# A minibinder against a DUF3750 protein

Target sequence: MLWISVALIGGIASAAATSRLLEPIPVGDAVAPDPRTTGEAVVQVYGADVWGFRGFFAIHTWVATKARDAETYTIYQVIGWHLRRHGTVLSITEGRPDRPWFRSPPKLLFERRGGDAAELVSAIHEAALSYPHQNEYTMWPGPNSNSFTAWIGLRVPELGLQLPAKAIGKSWMQNNLPNS

Starting binder sequence: QSEEDLIFMQMMQQFMQFMQEVANGDFDAFDEFLDDLGDYEDDDDFLDFLDDNDDDDDDDTDYALAYQLFMMMV

Computed backbone of the complex, before any changes:
Amino acid sequence: MLWISVALIGGIASAAATSRLLEPIPVGDAVAPDPRTTGEAVVQVYGADVWGFRGFFAIHTWVATKARDAETYTIYQVIGWHLRRHGTVLSITEGRPDRPWFRSPPKLLFERRGGDAAELVSAIHEAALSYPHQNEYTMWPGPNSNSFTAWIGLRVPELGLQLPAKAIGKSWMQNNLPNS
Amino acid sequence: QSEEDLIFMQMMQQFMQFMQEVANGDFDAFDEFLDDLGDYEDDDDFLDFLDDNDDDDDDDTDYALAYQLFMMMV
């Protein structure tokens, strides 16, 4: 219903404005190194809780990179509702990586800076482009955003990336590896 | 079998309870759900997704939207 989209802003804004919670504000400055003062390469993985209105259940994850001397981050994730409009669930955007997922504050799950991080930035880009399930999304058992993040870890084992159990769907990649 | 299976089963149980509460007219639960959606108004792809799942026919649109979001937000 068209009014649901408009009323979502009007009706939700009215109820949400009166019940708006304290946002945890570890804004990008506190969590993602500022590119203006950080020349070194940076690799980060973030997670944010979903369906938290009854407690913490699962997380949505994304991978962020900043190449050496880059002025911004590149953000890699899988977003299910992108499939219909873009033909792919893979989202590659530029900007701050430490923004909330909806209203859920990001949590830093992994970070590597300097040293071999520059090589990891290139490897992550190639791994993301090779993600084999860009035309499908399934929240459970996968493939979802956490399946994608786990794929990055499989393709770039130098990360040593481990995802928490709340990253449901992370095991989908290992259980569904392509045959040789 | 895994911790992921247990977490998913807990989420499903909570979601089914939420959907039952909404179906029974308990809008407190729906208001909590809407608070989790937060500030998504500047995401054109998300707004298009909401619009695509909007059915002009009846009040069941909120119920269908909650289900679609549950299936897509991880």

The target was a DUF3750 domain-containing protein from a Gammaproteobacteria bacterium, and the site was rich in aromatic side chains. The 74-residue binder laid helix 1 along the target's Trp140, Met139 and Phe57, helix 2 beside its Phe53 and Phe102, and helix 3 against its Trp81. Helix 4 and the C-terminus reached the target's Trp51 and Tyr137.

Every structure and binding effect here was computed, and none was measured. Each mutant was built on the baseline, the best design up to that point. Substitutions always refer to the binder.

## Helix 2 and its neighbors

The first mutant combined Gly38 to Ser with Thr61 to Ser. Gly38 grazed the target's Arg103, while Thr61, in a loop, had no lasting contact. The predicted effect was to reduce binding. Neither serine held the target, and the binder shifted, parting Glu32 from the target's Phe53 and Phe70 from its Trp51. The contacts did not reveal why.

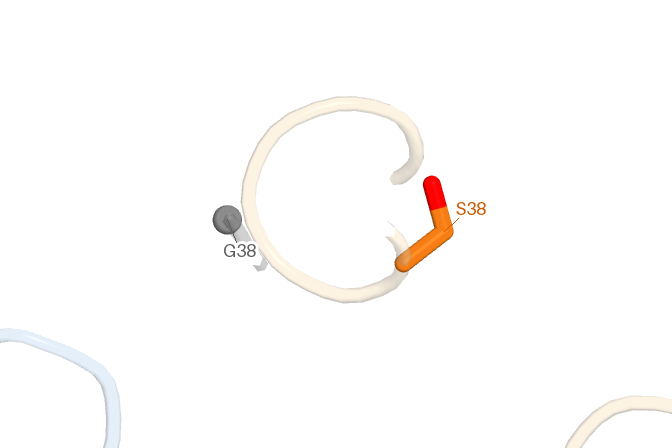
Gly38 to Ser, with no target residue near enough to draw; close-ups show old side chains in gray, new ones in orange and target residues in blue. In every panel, a dashed line is a polar contact in that particular model; the discussion ignores those that don't recur across predictions.

Next came Met11 to Arg with Gly38 to Trp. Met11, in helix 1, lay against the target's Phe57, Met139 and Ile168. The computed verdict was much weaker binding. No reliable bound arrangement emerged. A charge in that greasy patch was plausibly costly, though the bulky tryptophan could also have interfered.

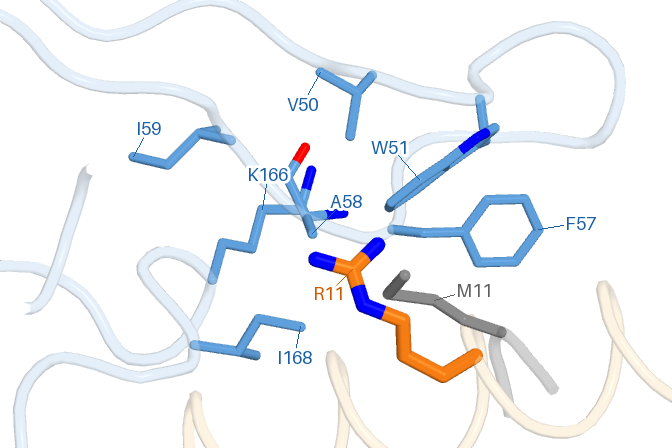
Met11 to Arg, overlaid on the earlier pose, near the target's Phe57, Ala58 and Ile168.

Leu34 to Ala and Leu37 to Met altered helix 2, where Leu34 made no stable contact and Leu37 brushed the target's Phe102. Swapped into the baseline, they were predicted to impair binding severely. Their own contacts hardly changed, but Glu21 lost its salt bridge to the target's Arg54. The leucines may have supported the binder's fold.

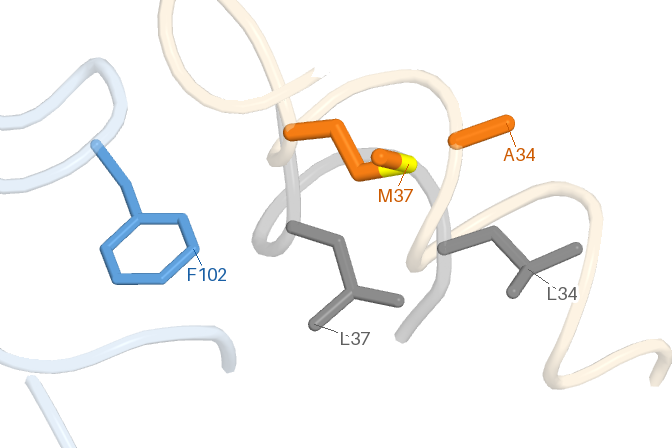
Leu34 to Ala and Leu37 to Met, with the target's Phe102.

Asp5 to Glu was then paired with Gly38 to Ser. Asp5 rested on the target's Trp140, at the opposite end of the binder's first two helices from Gly38. The modelled outcome was an improvement, and both substitutions entered the baseline. Glu5 stayed on Trp140, and Ser38 hydrogen-bonded to the target's Arg103. That bond may have helped, but the same serine had appeared in a weaker mutant, so it could not take sole credit.

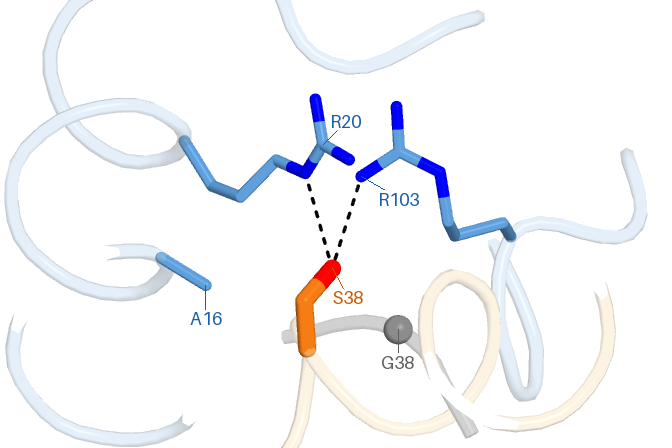
Gly38 to Ser, with the target's Ala16, Arg20 and Arg103.

Met11 to Val came with Asp52 to Trp. Met11 now touched the target's Phe57, Ala58 and Met139, and Asp52, in helix 3, formed a salt bridge with its Arg84. Against the baseline, predicted binding was far weaker. The binder moved, Val11 reached only Phe57, and Trp52 found no partner. Shorter reach and the missing charge pair were both plausible causes.

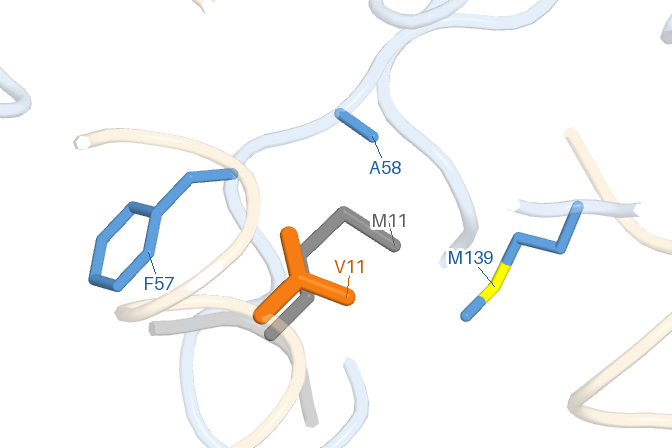
Met11 to Val, with the target's Phe57, Ala58 and Met139.

## Around the target's Phe53 and Trp51

Ala29 to Leu and Glu32 to Asn replaced helix 2 residues that both leaned on the target's Phe53. This mutant probably bound less strongly, by the computation. Neither newcomer kept the contact, and Phe53 met helix 1 instead, while the binder's Phe15 left the target's Trp51. Helix 2 had apparently lost its seat on the ring.

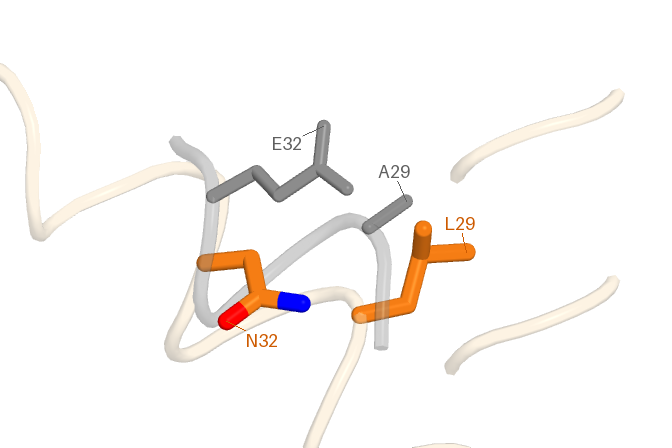
Ala29 to Leu and Glu32 to Asn, with no target residue within drawing range.

Glu32 to Arg changed that Phe53 contact again, alongside Ala66 to Val in helix 4, where the alanine skimmed the target's Trp51. The pair was predicted to reduce binding sharply. Both positions lost touch with the target, and the binder slid much as before. The repetition suggested that position 32 influenced the pose, although neither mutant isolated it.

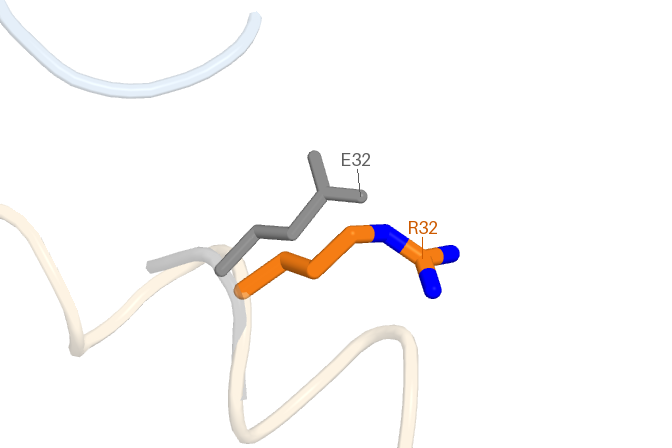
Glu32 to Arg, with no target residue close enough to show.

Phe15 to Met was combined with Val74 to Thr. Phe15 sat against the target's Trp51; the terminal Val74 nestled among its Val50, Met139 and Asn144, with a backbone hydrogen bond to its Tyr137. The modelled verdict was a large loss of binding. The complex could not be placed with confidence. Removing an aromatic ring and putting a hydroxyl in a partly nonpolar pocket could each have contributed.

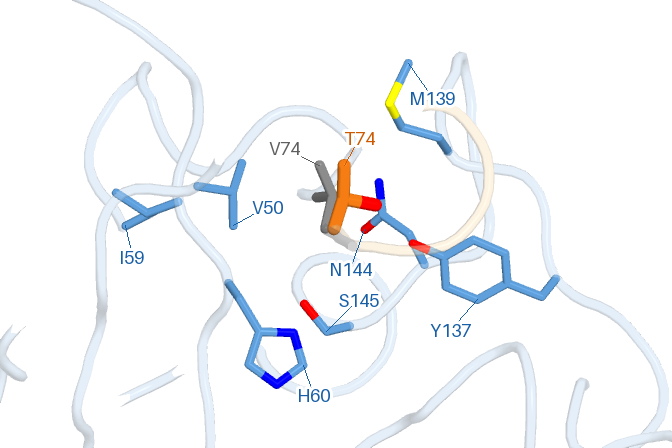
Val74 to Thr, overlaid on the earlier pose, among the target's Val50, Tyr137, Met139 and Asn144.

Phe33 to Val and Leu34 to Val followed. Phe33 spanned the target's Trp51 and Phe53, whereas Leu34 had no persistent contact. Placed in the baseline, the valines impaired predicted binding. Val33 retained only Trp51, the pose moved, and Ser38 lost its bond to the target's Arg103. Valine was probably too short to span the rings, and its branching also suits helices poorly.

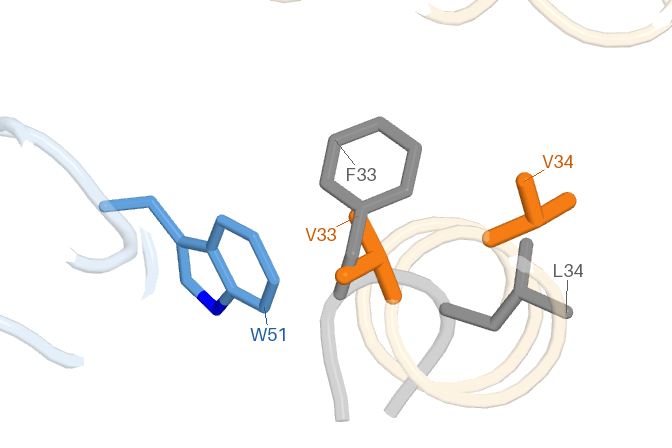
Phe33 to Val and Leu34 to Val, with the target's Trp51.

## The two ends of the binder

Asp62 to Lys accompanied Met72 to Asn. Asp62 hydrogen-bonded to the target's Ser5, and Met72 lay against its Gly80, Trp81 and Tyr137. The computed outcome was essentially no change, so the baseline stood. Lys62 only brushed the target's Trp3, and Asn72 kept just Tyr137. The lost contacts seemed dispensable in this combination.

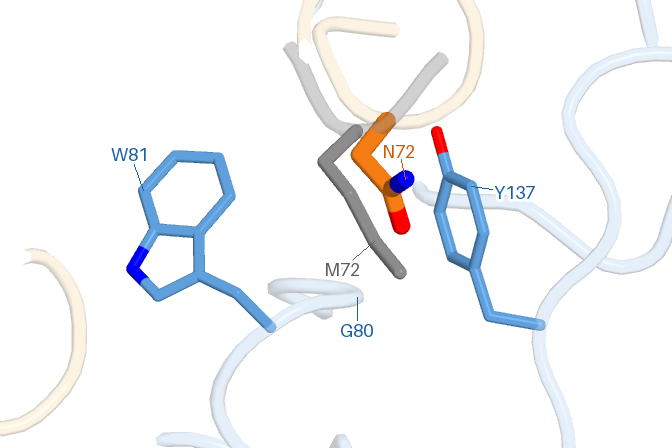
Met72 to Asn, with the target's Gly80, Trp81 and Tyr137.

At the N-terminus came Glu3 to Lys and Glu4 to Asp. Glu3 touched the target's Ala165. Glu4 lay along its Trp140, Ile168 and Lys170, hydrogen-bonding to its Ser171 and the backbone of its Gly169 and Lys170. Compared with the baseline, modelled binding was much weaker. Lys3 still met Ala165, but Asp4 retained only Trp140. Aspartate, one carbon shorter, probably could not reach the hydrogen-bond partners, though the neighboring charge reversal may have mattered too.

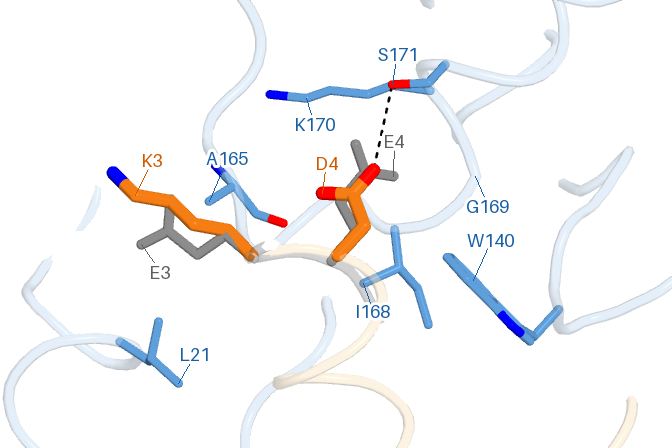
Glu3 to Lys and Glu4 to Asp, with the target's Trp140, Ala165, Gly169, Lys170 and Ser171.

## The Phe102 loop, the linker and the Phe57 patch

Tyr40 to Phe was joined by Asp44 to Pro. Tyr40 contacted the target's Phe102, and Asp44, in helix 3, grazed its Arg85. This mutant was predicted to bind more strongly and became the baseline. Phe40 touched the target's Trp81, Trp101 and Phe102, and Asp39 gained a hydrogen bond to that Phe102's backbone, although Ser38 lost its own bond. Shedding the hydroxyl probably let the ring settle among the aromatics. Pro44, still at the margin, may have steadied the start of its helix.

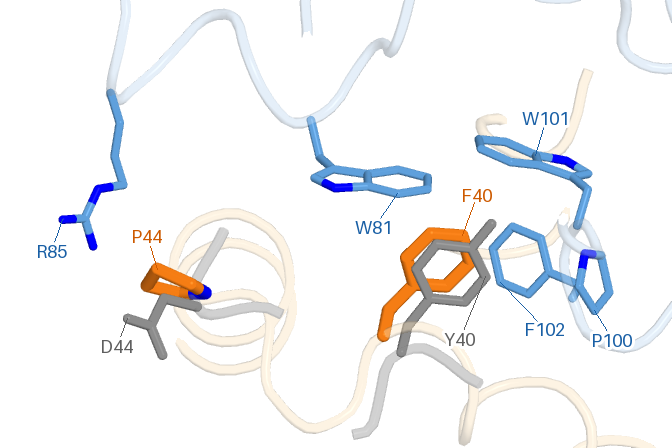
Tyr40 to Phe and Asp44 to Pro, with the target's Trp81, Arg85, Trp101 and Phe102.

Asp57 to Thr and Asp60 to Asn fell in the acidic linker after helix 3, where neither aspartate held the target. They did essentially nothing to predicted binding and were not kept. The replacements also stayed clear of the target, suggesting that these charges mattered little.

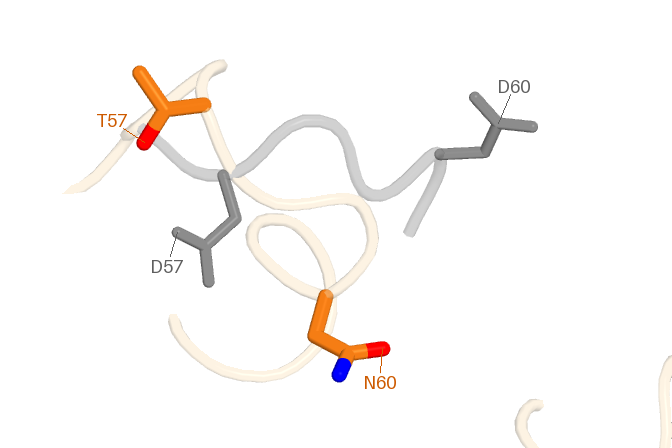
Asp57 to Thr and Asp60 to Asn, with no target residue nearby to draw.

Met11 to Tyr was tested with Asp39 to Tyr. Met11 still occupied the target's Phe57 patch, and Asp39 hydrogen-bonded to the backbone of its Phe102 and Arg103. The computed verdict was reduced binding. In a shifted pose, Tyr11 traded Phe57 for the target's Val50, and Tyr39 touched Phe102 without the hydrogen bonds. Rigid rings seemed poor stand-ins for a flexible methionine and a compact carboxylate.

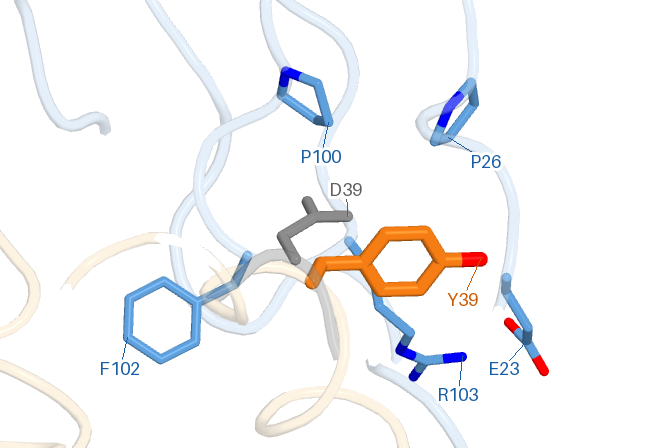
Asp39 to Tyr, with the target's Pro100, Phe102 and Arg103.

Gln14 to Ser came with Glu32 to Ala. Gln14 hydrogen-bonded to the target's Arg54 and touched its Phe57, while Glu32 rested on its Phe53. Introduced into the baseline, they boosted predicted binding, and both were carried forward. Ser14 kept Phe57 and hydrogen-bonded to the target's Trp51 instead. Ala32 held Phe53, unlike the earlier asparagine and arginine. Either the new bond or a small, helix-friendly residue beside the ring could have explained the gain.

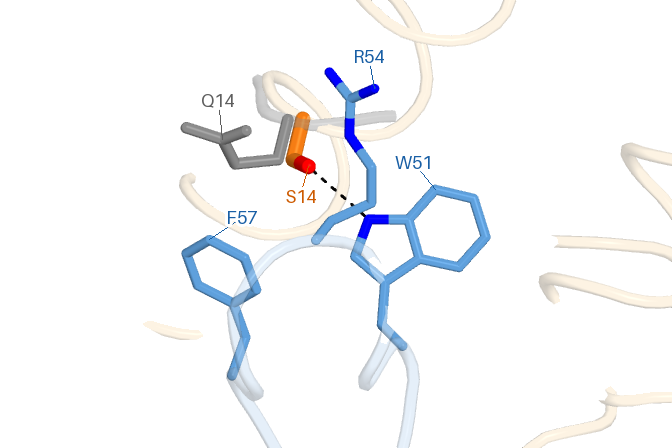
Gln14 to Ser, with the target's Trp51, Arg54 and Phe57.

## Around the target's Trp81, Trp140 and Trp3

Asp35 to Phe was paired with Met72 to Asn. Asp35 brushed the target's Arg103, and Met72 still met its Gly80, Trp81 and Tyr137. The modelled outcome was a large loss. Asn72 kept Trp81 and Tyr137, but Phe35 found no partner, and the binder shifted, pulling Phe8 off the target's Met139 and Ile168. Because Asn72 had been tolerated earlier, Phe35 was the likelier cause, although the background differed.

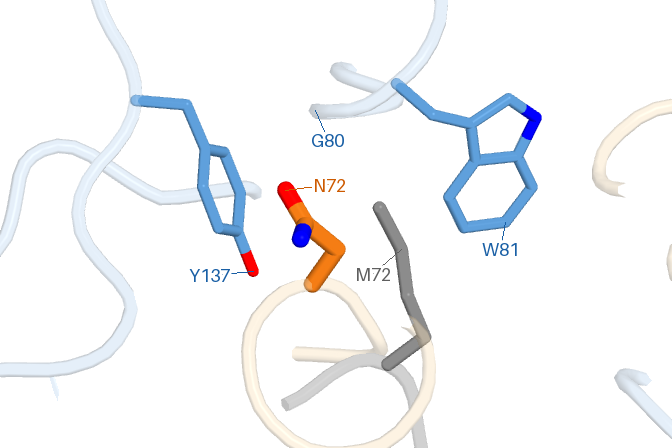
Met72 to Asn, with the target's Gly80, Trp81 and Tyr137.

Phe8 to Met and Phe49 to Val removed rings from helices 1 and 3. Phe8 lay on the target's Met139, Trp140 and Ile168, and Phe49 on its Trp81. Beside the baseline, predicted binding was far weaker. No dependable pose was found, perhaps because smaller side chains could not cover the broad tryptophan faces.

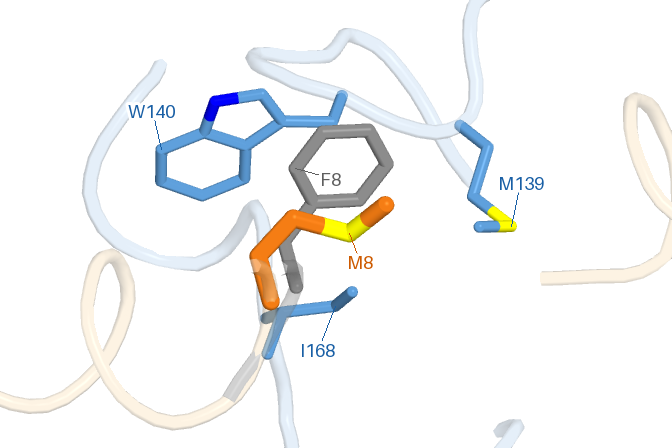
Phe8 to Met, overlaid on the earlier pose, with the target's Met139, Trp140 and Ile168.

Asp31 to Phe accompanied Leu37 to Met. Asp31 had no regular contact, while Leu37 now touched the target's Trp3 and Phe102. This mutant probably bound far less strongly, according to the prediction. Phe31 stayed off the target, Met37 switched to the target's Trp51, and Ser14 lost its hydrogen bond there. Both mutants carrying Met37 had fared badly, hinting that leucine's shape mattered.

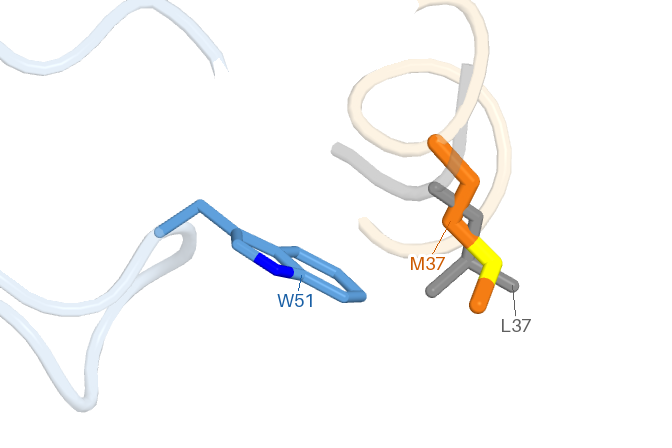
Leu37 to Met, with the target's Trp51.

## The whole interface

The best design carried Asp5 to Glu, Gln14 to Ser, Glu32 to Ala, Gly38 to Ser, Tyr40 to Phe and Asp44 to Pro. Its interface was modelled with confidence, and its predicted binding far exceeded that of the start.

Final binder sequence: QSEEELIFMQMMQSFMQFMQEVANGDFDAFDAFLDDLSDFEDDPDFLDFLDDNDDDDDDDTDYALAYQLFMMMV

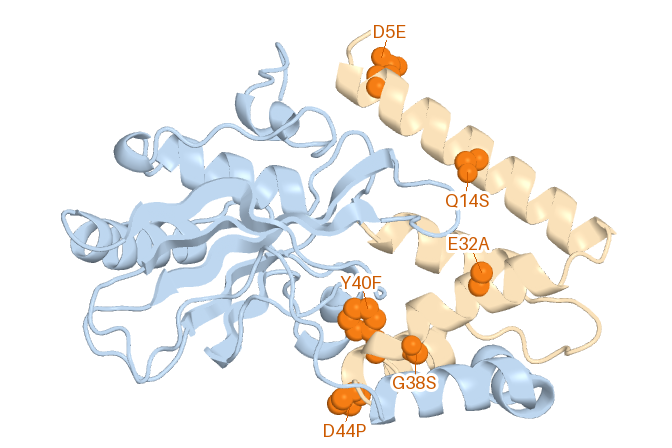
The final complex, with the target in pale blue, the binder in pale orange and side chains that differ from the start as orange spheres.

Since substitutions came in pairs, preferences at single positions remained inferences. The predictions favored phenylalanines at binder positions 8, 15, 33, 40 and 49, facing the target's Trp140, Trp51, Phe53, Phe102 and Trp81, with Met11, Leu37 and Val74 filling nonpolar gaps. They favored small residues at 14 and 32, serine for a hydrogen bond and alanine for packing. Among acidic residues, they favored the full reach of Glu4, Asp39 at the target's Phe102 loop, and Asp52 opposite its Arg84.

The predictions disfavored shrinking the aromatic anchors, putting a charged, short or rigid residue at 11, and adding rings at 31, 35 or 52, where they found no partner. Linker positions 57 and 60 appeared to leave room for change.